Q: What is the target, and where does the antibody sit on it?

A: It is DNA polymerase subunit beta from unclassified Eubacteriales, possibly just one domain. The site centres on a helix mixing acidic and hydrophobic side chains, with a strand and loops nearby. All structures and outcomes here are model predictions, untested by experiment.

Q: Here is the target: MKEITPEIQQMLEELKEEVLKIAGSDVKKIILFGSYARGDYEEESDIDVMILVGSDNSKKYDNEIVDTQTDLCIKYGKVVMPLFYSYQYYKEKENSMPLYINVKNEGVTVYDAA

And the starting Fv: VH: QVQLVQSGAEVKKPGSSVKVSCKASGGTISKSEISWVRQAPGQGLEWMGWISASSGTTNYAQKFQGRVIITADESSNTAYMELNSLKSEDTAVYYCAKEASAYLTRSNTRTPSIIYIWGQGTMVTVSS VL: DIVLTQTPLSLPVSLGDQASISCRSSQSPLYGNGSRILHWYLQKPGQSPKLLIYKASKLASGVPDRFSGSGSGTDFTLKISRVEAEDLGVYFCSQSIKGHRQTFGAGTKLELK

A model of the two together, with the target as the first chain:
């Protein structure tokens, strides 16, 4: 089981900072999931990040984050996949939707507004 | 970080073809987007075309359409550029280059790409 | 289709000088999210190009902060606050606003007087 390297921890911290600039207090939680959270990633694996926001229309941030994806790719040589989802819908479906079950079971919290 | 290592210099006669290889190291080519750019001696940079290694989709500059074939082979971790019907004007250094771009699967949103990693270049000389 | 015009084509300098290189685009490289999709590369003698500045003003990894980029509309500038010997070479601007198709300026040769 591979640990999160200091380089990836720094990248996640920078991602967190950019997400908070984009969405401010609308951000409720940021969760690392997928192979990096499980510790079975390969060097070429995407870094999957779920960003839970209070707004019903979470997709409004999708276009704003793509610059950050590119910047992190150039700086760290890694592809991060930062996707915005509704916090309320996540809480409602966290025991029934396969994606949200996986995030609940394997996710590593990067940021929690609470 | 990924490095791109290209095949060695070639000397070709007019009318022949050349196939330049571009091997990725320190990563896989399978999710890479690779551009090919050439530079004639003493001249600027000229984009030739591009491939998505995962889909095999290509796009070529109109000037090279019909003469250039860009491919990728995931099993050998290598991209290729083949240029046919060579002329003396094709004498140049040929570069492969990896692009950085963002893609959000649920919205099909893409950023315009940025070339950020270049191979060392392959000199192709076309002379009789 | 998009033409990038660099000026000057040759820029003689002394070490320690400030240097300024211009790139004018025939169309604005403004992307829908506000980013300017204009980049700068340095090609040192005998080497492949290296990314210096992307999206008009962002420094690539490992690029010293004596380099800066700016611009608005169709006019873009690369500046070097104090030229060092390793900065000599040919500077190319590039744009990619229409996807993967790249266009490059003709280059500006930064060379010693």
């Amino acid at each position: 089981m591979k640990e999160i390297t200091p380089e990836i921890q720094q990248m996640l911290e920078e991602l967190k900072e950019e997400v908070l600039k984009i969405a401010g207090s609308d951000v409720k939680k940021i969760i690392l999931f997928g192979s990096y959270a499980r510790g079975d990633y390969e060097e070429e694996s995407d870094i999957d990040v779920m960003i839970l926001v209070g707004s019903d229309n979470s997709k409004k941030y999708d276009n704003e984050i793509v610059d950050t994806q590119t910047d992190l790719c150039i700086k760290y040589g890694k592809v991060v996949m930062p996707l915005f989802y509704s916090y309320q819908y996540y809480k409602e479906k966290e025991n029934s939707m396969p994606l949200y079950i996986n995030v609940k079971n394997e996710g590593v919290t990067v940021y929690d507004a609470a | 970080q990924v490095q791109l290592v290209q095949s060695g210099a070639e000397v070709k006669k007019p009318g022949s073809s050349v196939k330049v290889s571009c091997k990725a190291s320190g990563g896989t080519i399978s999710k890479s987007e690779i551009s090919w750019v050439r530079q004639a001696p003493g001249q600027g940079l000229e984009w030739m075309g591009w491939i998505s290694a995962s889909s095999g989709t290509t796009n070529y500059a109109q000037k090279f359409q019909g003469r250039v074939i860009i491919t990728a082979d995931e099993s050998s971790n290598t991209a290729y550029m083949e240029l046919n019907s060579l002329k003396s004007e094709d004498t140049a250094v040929y570069y492969c280059a990896k692009e950085a771009s963002a893609y959000l699967t649920r919205s099909n949103t893409r950023t315009p790409s940025i070339i950020y990693i270049w191979g060392q270049g392959t000199m192709v000389t076309v002379s009789s | 289709d998009i033409v990038l015009t660099q000026t000057p084509l040759s820029l003689p300098v002394s070490l320690g000088d400030q240097a300024s290189i211009s790139c004018r685009s025939s169309q604005s490289p403004l992307y829908g999210n506000g980013s300017r999709i204009l980049h700068w590369y340095l090609q040192k003698p005998g080497q492949s190009p290296k990314l210096l500045i992307y999206k008009a003003s962002k420094l690539a990894s490992g690029v010293p902060d004596r380099f800066s980029g700016s611009g608005s509309g169709t006019d873009f500038t690369l500046k070097i606050s104090r030229v060092e010997a390793e900065d000599l070479g040919v500077y190319f601007c590039s744009q990619s606003i229409k996807g993967h198709r790249q266009t490059f300026g003709a280059g500006t040769k930064l060379e010693l007087k």

How are residues identified?

A: Numbering runs sequentially along each chain, not by an antibody scheme. Binder residues carry VH or VL; all others are the target's. Each trial is compared with the parent sequence, the best design so far.

Q: VL Asn33 in CDR-L1 grazes Asn63, Val66 and Asp67. What does N33D do?

A: It is predicted to be harmful and is dropped. The aspartate finds no lasting partner, and VL Ser35 loses its hydrogen bond to Asp67, perhaps because the acids repel.

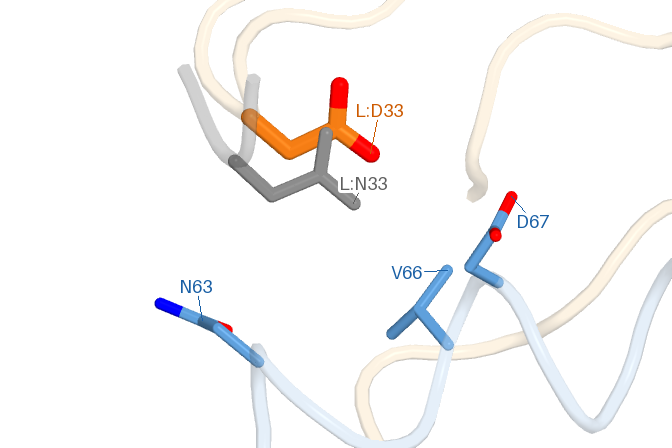
VL N33D near Asn63, Val66 and Asp67, with the old side chain gray, the new orange and target residues blue. Throughout, dashed lines are the polar contacts of just the one model drawn; the text goes by what most predictions agree on, which may be fewer bonds.

Q: VH Thr105 in CDR-H3 has no lasting target contact. What about T105P?

A: Predicted affinity increases, so it joins the parent sequence. Proline adds no steady contact either, but its ring may restrict the loop to a suitable shape.

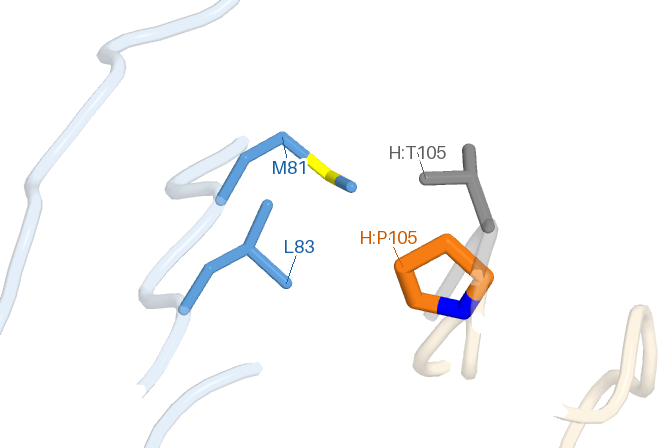
VH T105P with Met81 and Leu83.

Q: And VH Y103R, where the CDR-H3 tyrosine brushes Gln69 and Met81?

A: The modelled interaction gets weaker, so tyrosine stays. Arginine forms a salt bridge with Asp46 and a backbone hydrogen bond to Gln69, so the contacts don't explain the loss.

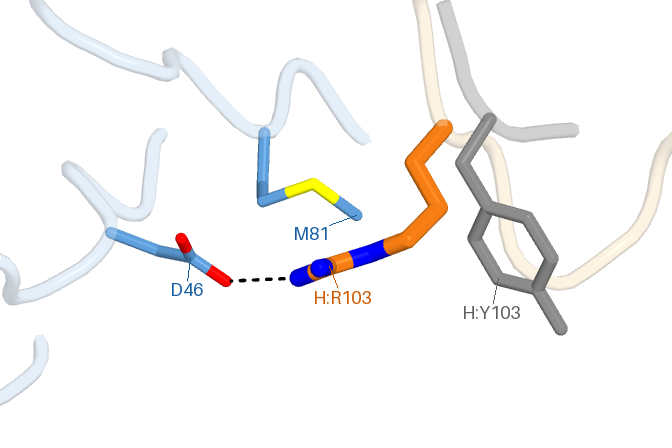
VH Y103R with Asp46 and Met81.

Q: In CDR-L2, VL Lys55 pairs with Asp67 and Asp71 and hydrogen-bonds to Thr70, while VL Ser61 skims Lys75. How does K55H/S61W fare?

A: It is predicted to stabilize the complex, and both mutations are kept. Histidine gives up the salt bridges, while tryptophan lies against Lys75. That packing may outweigh the lost charge pairs, though neither mutation is isolated.

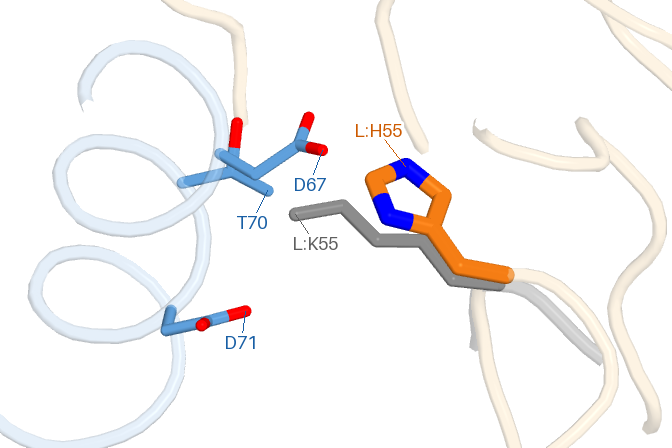
VL K55H with Asp67, Thr70 and Asp71.

Q: VH Ala102 rests on Val66 and Gln69, and the VH Tyr103 backbone now bonds to Gln69. What about A102D/Y103R?

A: Predicted affinity decreases sharply, and the pair is discarded. Arginine again reaches Asp46, but aspartate loosens alanine's contacts. A charge beside hydrophobic Val66 probably adds to the penalty of Y103R.

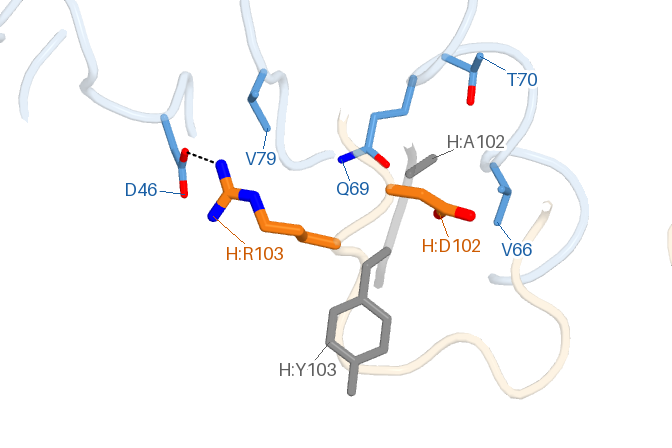
VH A102D/Y103R with Asp46, Val66 and Gln69.

Q: Further along CDR-H3, VH Arg110 grazes Val66 and VH Tyr116 leans on Ile74. What does R110Q/Y116N do?

A: It is predicted to destabilize the complex and is set aside. Glutamine makes no steady contact, and VH Thr111 leaves Val66. Asparagine still meets Ile74, but may cover it less well than a ring.

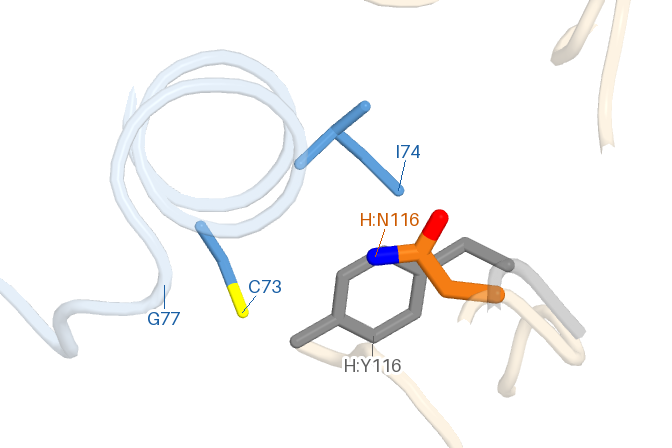
VH Y116N with Cys73, Ile74 and Gly77.

Q: VH Ile114 skims Thr70 and Ile74, VH Tyr116 covers Ile74, and VL Lys58 pairs with Asp71. What about VH I114V/Y116G with VL K58Y?

A: This is predicted to be very harmful and is rejected. No reliable binding arrangement emerges, so new contacts are unknown. Removing a ring and a salt bridge together may be responsible.

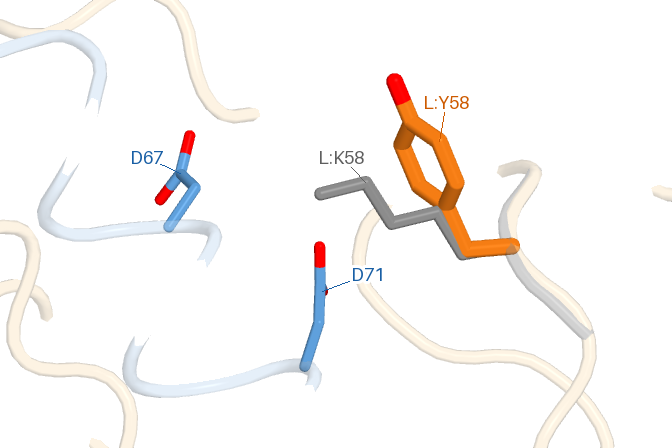
VL K58Y, overlaid on the parent's pose, with Asp67 and Asp71.

Q: What about VH A102L with VL W61E, changing the alanine on Val66 and Gln69 and the tryptophan on Lys75?

A: Predicted affinity decreases, so neither is kept. Leucine contacts Gln69 and Met81, glutamate rests on Lys75 without a salt bridge, and VH Leu104 loses Val66. Loop crowding or the missing indole could contribute.

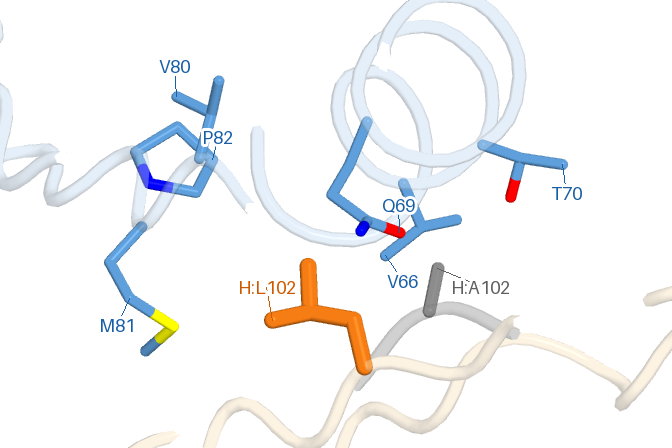
VH A102L with Val66, Gln69 and Met81.

Q: VH Leu104 nestles against Asp62, Val66 and Pro82, while VH Thr111 touches Val66 and hydrogen-bonds to Thr70. How does L104D/T111L do?

A: The modelled interaction gets much weaker, and the parent sequence stands. Aspartate disengages, while the new leucine keeps Val66 but cannot bond to Thr70. An acid probably suits this partly hydrophobic, partly acidic patch poorly, though both mutations may matter.

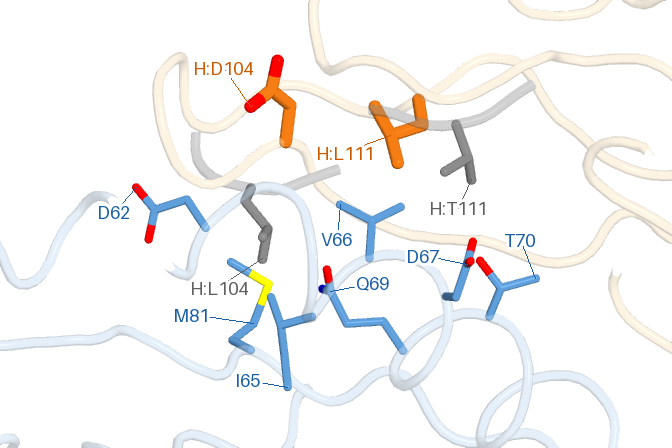
VH L104D/T111L with Asp62, Val66 and Thr70.

Q: VH Arg106 lies along Tyr85 and like-charged Lys59, bonding to the Phe84 backbone. What about R106K/T111E, which also changes that threonine on Val66 and Thr70?

A: It is predicted to destabilize the complex greatly and is dropped. The antibody shifts, and neither new residue holds a contact. Lysine may not reproduce arginine's bonding geometry, and glutamate may be repelled by the acidic helix.

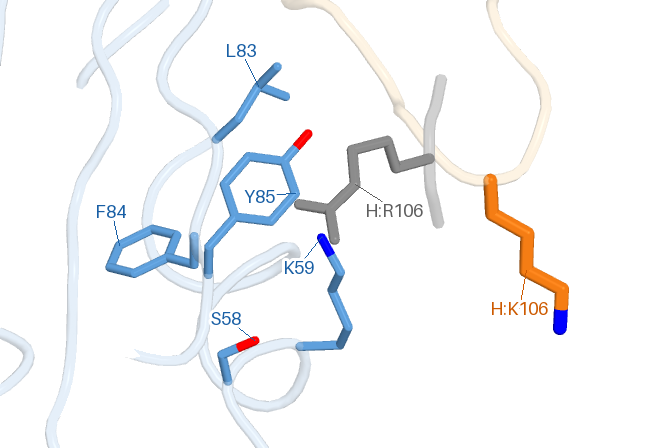
VH R106K with Lys59, Phe84 and Tyr85.

Q: VH Gly26 in CDR-H1 brushes Glu43. Framework VL Tyr54 hydrogen-bonds to Asp71 and touches Ile74. What about VH G26R with VL Y54K?

A: Predicted affinity decreases steeply, so both are discarded. Arginine finds no partner, while lysine pairs with Asp71 and still meets Ile74. A salt bridge may be a poor substitute for tyrosine's ring and hydroxyl, but the two effects aren't separated.

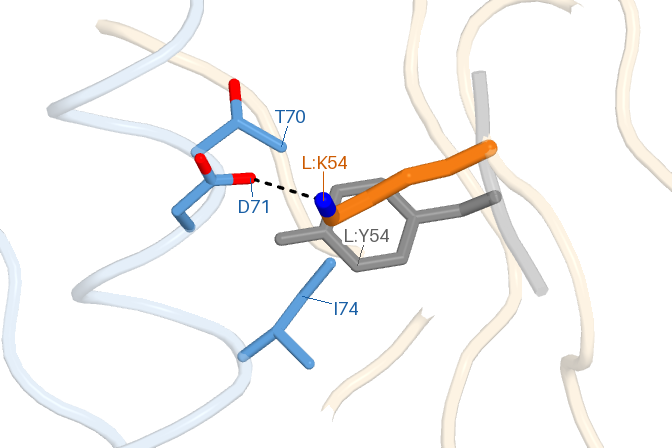
VL Y54K with Thr70, Asp71 and Ile74.

Q: VL His55 lightly touches Asp67 and Thr70. What does H55G do?

A: It is predicted to be harmful, so histidine remains. Glycine loses those light contacts and may make CDR-L2 too flexible.

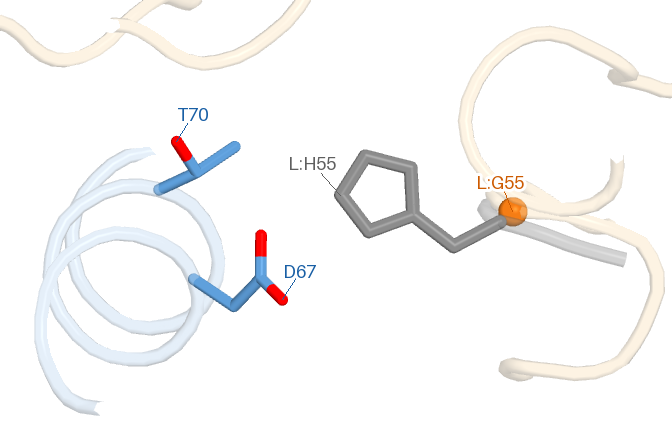
VL H55G with Asp67 and Thr70.

Q: VH Thr28 in CDR-H1 meets Glu44, VH Ala102 meets Val66 and Gln69, and VH Thr109 meets Asp62, Asn63 and Val66. What about T28S/A102G/T109Y?

A: The modelled interaction gets stronger, and all three enter the parent sequence. Serine keeps Glu44, glycine's backbone bonds to Thr70, and tyrosine retains threonine's packing while adding a hydrogen bond to Asn63. VH Leu104 also gains Ile65. CDR-H3 may settle more snugly, though no single mutation can be credited.

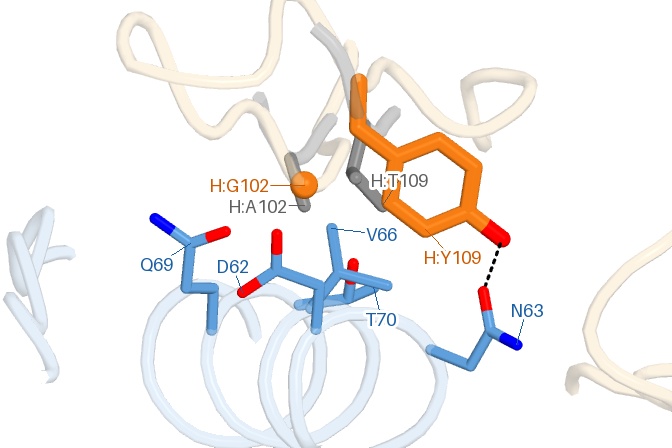
VH A102G/T109Y with Asp62, Asn63, Val66 and Thr70.

Q: VH G102Y/Y109W with VL K58S changes the partners of Thr70, Asn63 and Asp71, respectively. What happens?

A: It is predicted to be severely harmful and is rejected. The antibody's placement is too uncertain to assign contacts. Added bulk in CDR-H3 and the lost salt bridge are plausible causes.

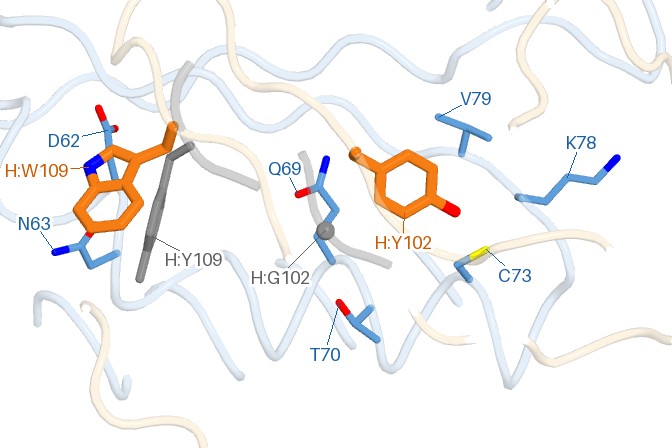
VH G102Y/Y109W with Asp62, Asn63, Gln69 and Thr70.

Q: VH Pro105 now touches Met81, VH Tyr109 bonds to Asn63, and VL Asn33 bonds to Asn63 and Asp67. What about VH P105D/Y109F with VL N33L?

A: The modelled interaction gets far weaker, so none is kept. Aspartate and leucine disengage, and phenylalanine loses Asp62 and the Asn63 hydrogen bond. Missing polar groups and a looser loop may share the blame.

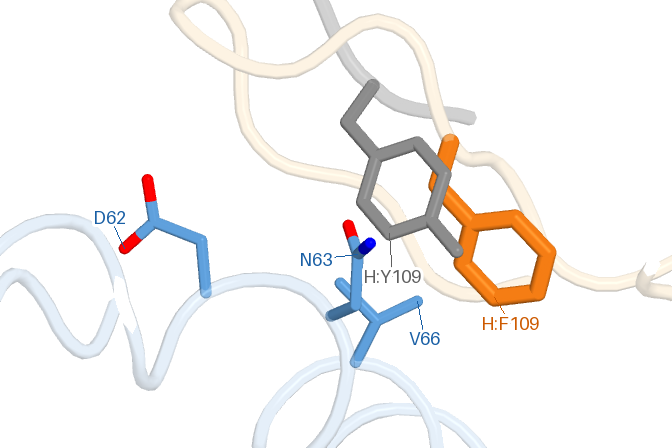
VH Y109F with Asp62, Asn63 and Val66.

Q: VH Ser28 rests on Glu44, while VH Leu104 and VH Tyr109 both cover Asp62 and Val66. How does S28N/L104H/Y109R fare?

A: Predicted affinity decreases, and the parent sequence stays. Asparagine keeps Glu44. Histidine bonds to Asn63 and touches Val66 but loses Asp62, Ile65 and Pro82, and arginine holds no contact. Reduced packing probably contributes, as may the lost salt bridge from VH Lys31 to Asp46.

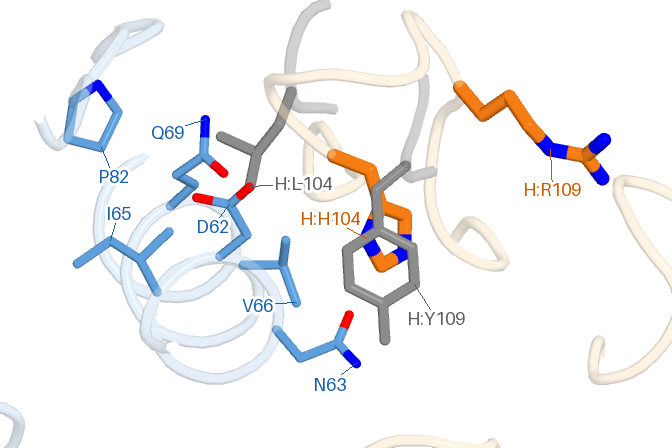
VH L104H/Y109R with Asn63, Ile65, Val66 and Pro82.

Q: VH Ser107 hydrogen-bonds to Asp62, and VL His55 skims Asp67 and Thr70. What about VH S107D with VL H55N?

A: The pair is predicted to destabilize the complex and is dropped. Aspartate pairs with Lys59 but sits near Asp62, where repulsion may cancel the gain. Asparagine only grazes Asp67 and could also contribute.

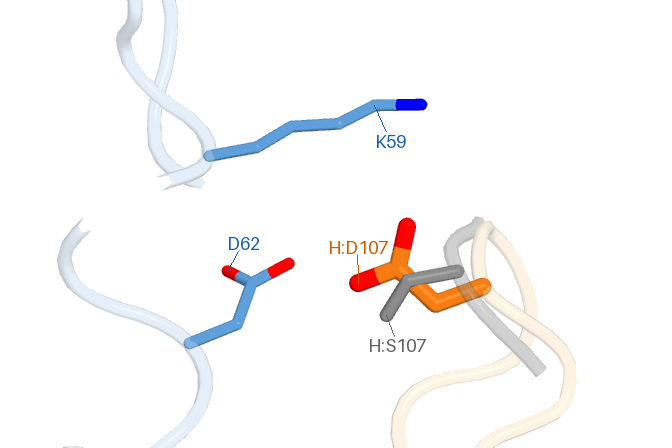
VH S107D with Lys59 and Asp62.

Q: Which design is best overall?

A: It carries VH T28S/A102G/T105P/T109Y and VL K55H/S61W. Its predicted affinity is far above the start's, with a confidently modelled interface.

Its sequence is: VH: QVQLVQSGAEVKKPGSSVKVSCKASGGSISKSEISWVRQAPGQGLEWMGWISASSGTTNYAQKFQGRVIITADESSNTAYMELNSLKSEDTAVYYCAKEASGYLPRSNYRTPSIIYIWGQGTMVTVSS VL: DIVLTQTPLSLPVSLGDQASISCRSSQSPLYGNGSRILHWYLQKPGQSPKLLIYHASKLAWGVPDRFSGSGSGTDFTLKISRVEAEDLGVYFCSQSIKGHRQTFGAGTKLELK

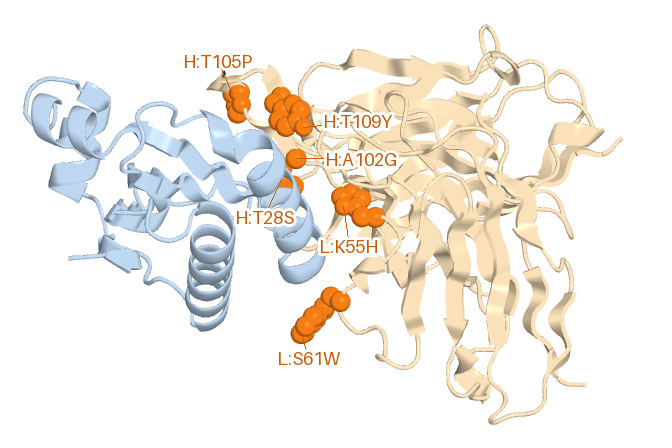
The final complex, target pale blue and binder pale orange, with side chains that differ from the start as orange spheres.

Q: What does this target want from a binder?

A: The predictions favor a CDR-H3 fitted closely to the helix and strand: a tiny residue at VH 102, leucine at VH 104 against Ile65, Val66 and Pro82, proline at VH 105, arginine at VH 106 for the Phe84 backbone, and tyrosine at VH 109 for Asn63. Around it, they favor VH Lys31 at Asp46, neutral hydrogen-bonding VL Asn33 and VL Ser35 at Asp67, VL Tyr54 and VL Lys58 at Asp71, and the rings of VH Tyr116 and VL Trp61 on Ile74 and Lys75. Many of these preferences rest on contacts or combined mutations and are tentative.

They disfavor new acids facing the helix, bulk at VH 102, glycine at VL 55, and trading tyrosines for charged residues, even when a salt bridge forms.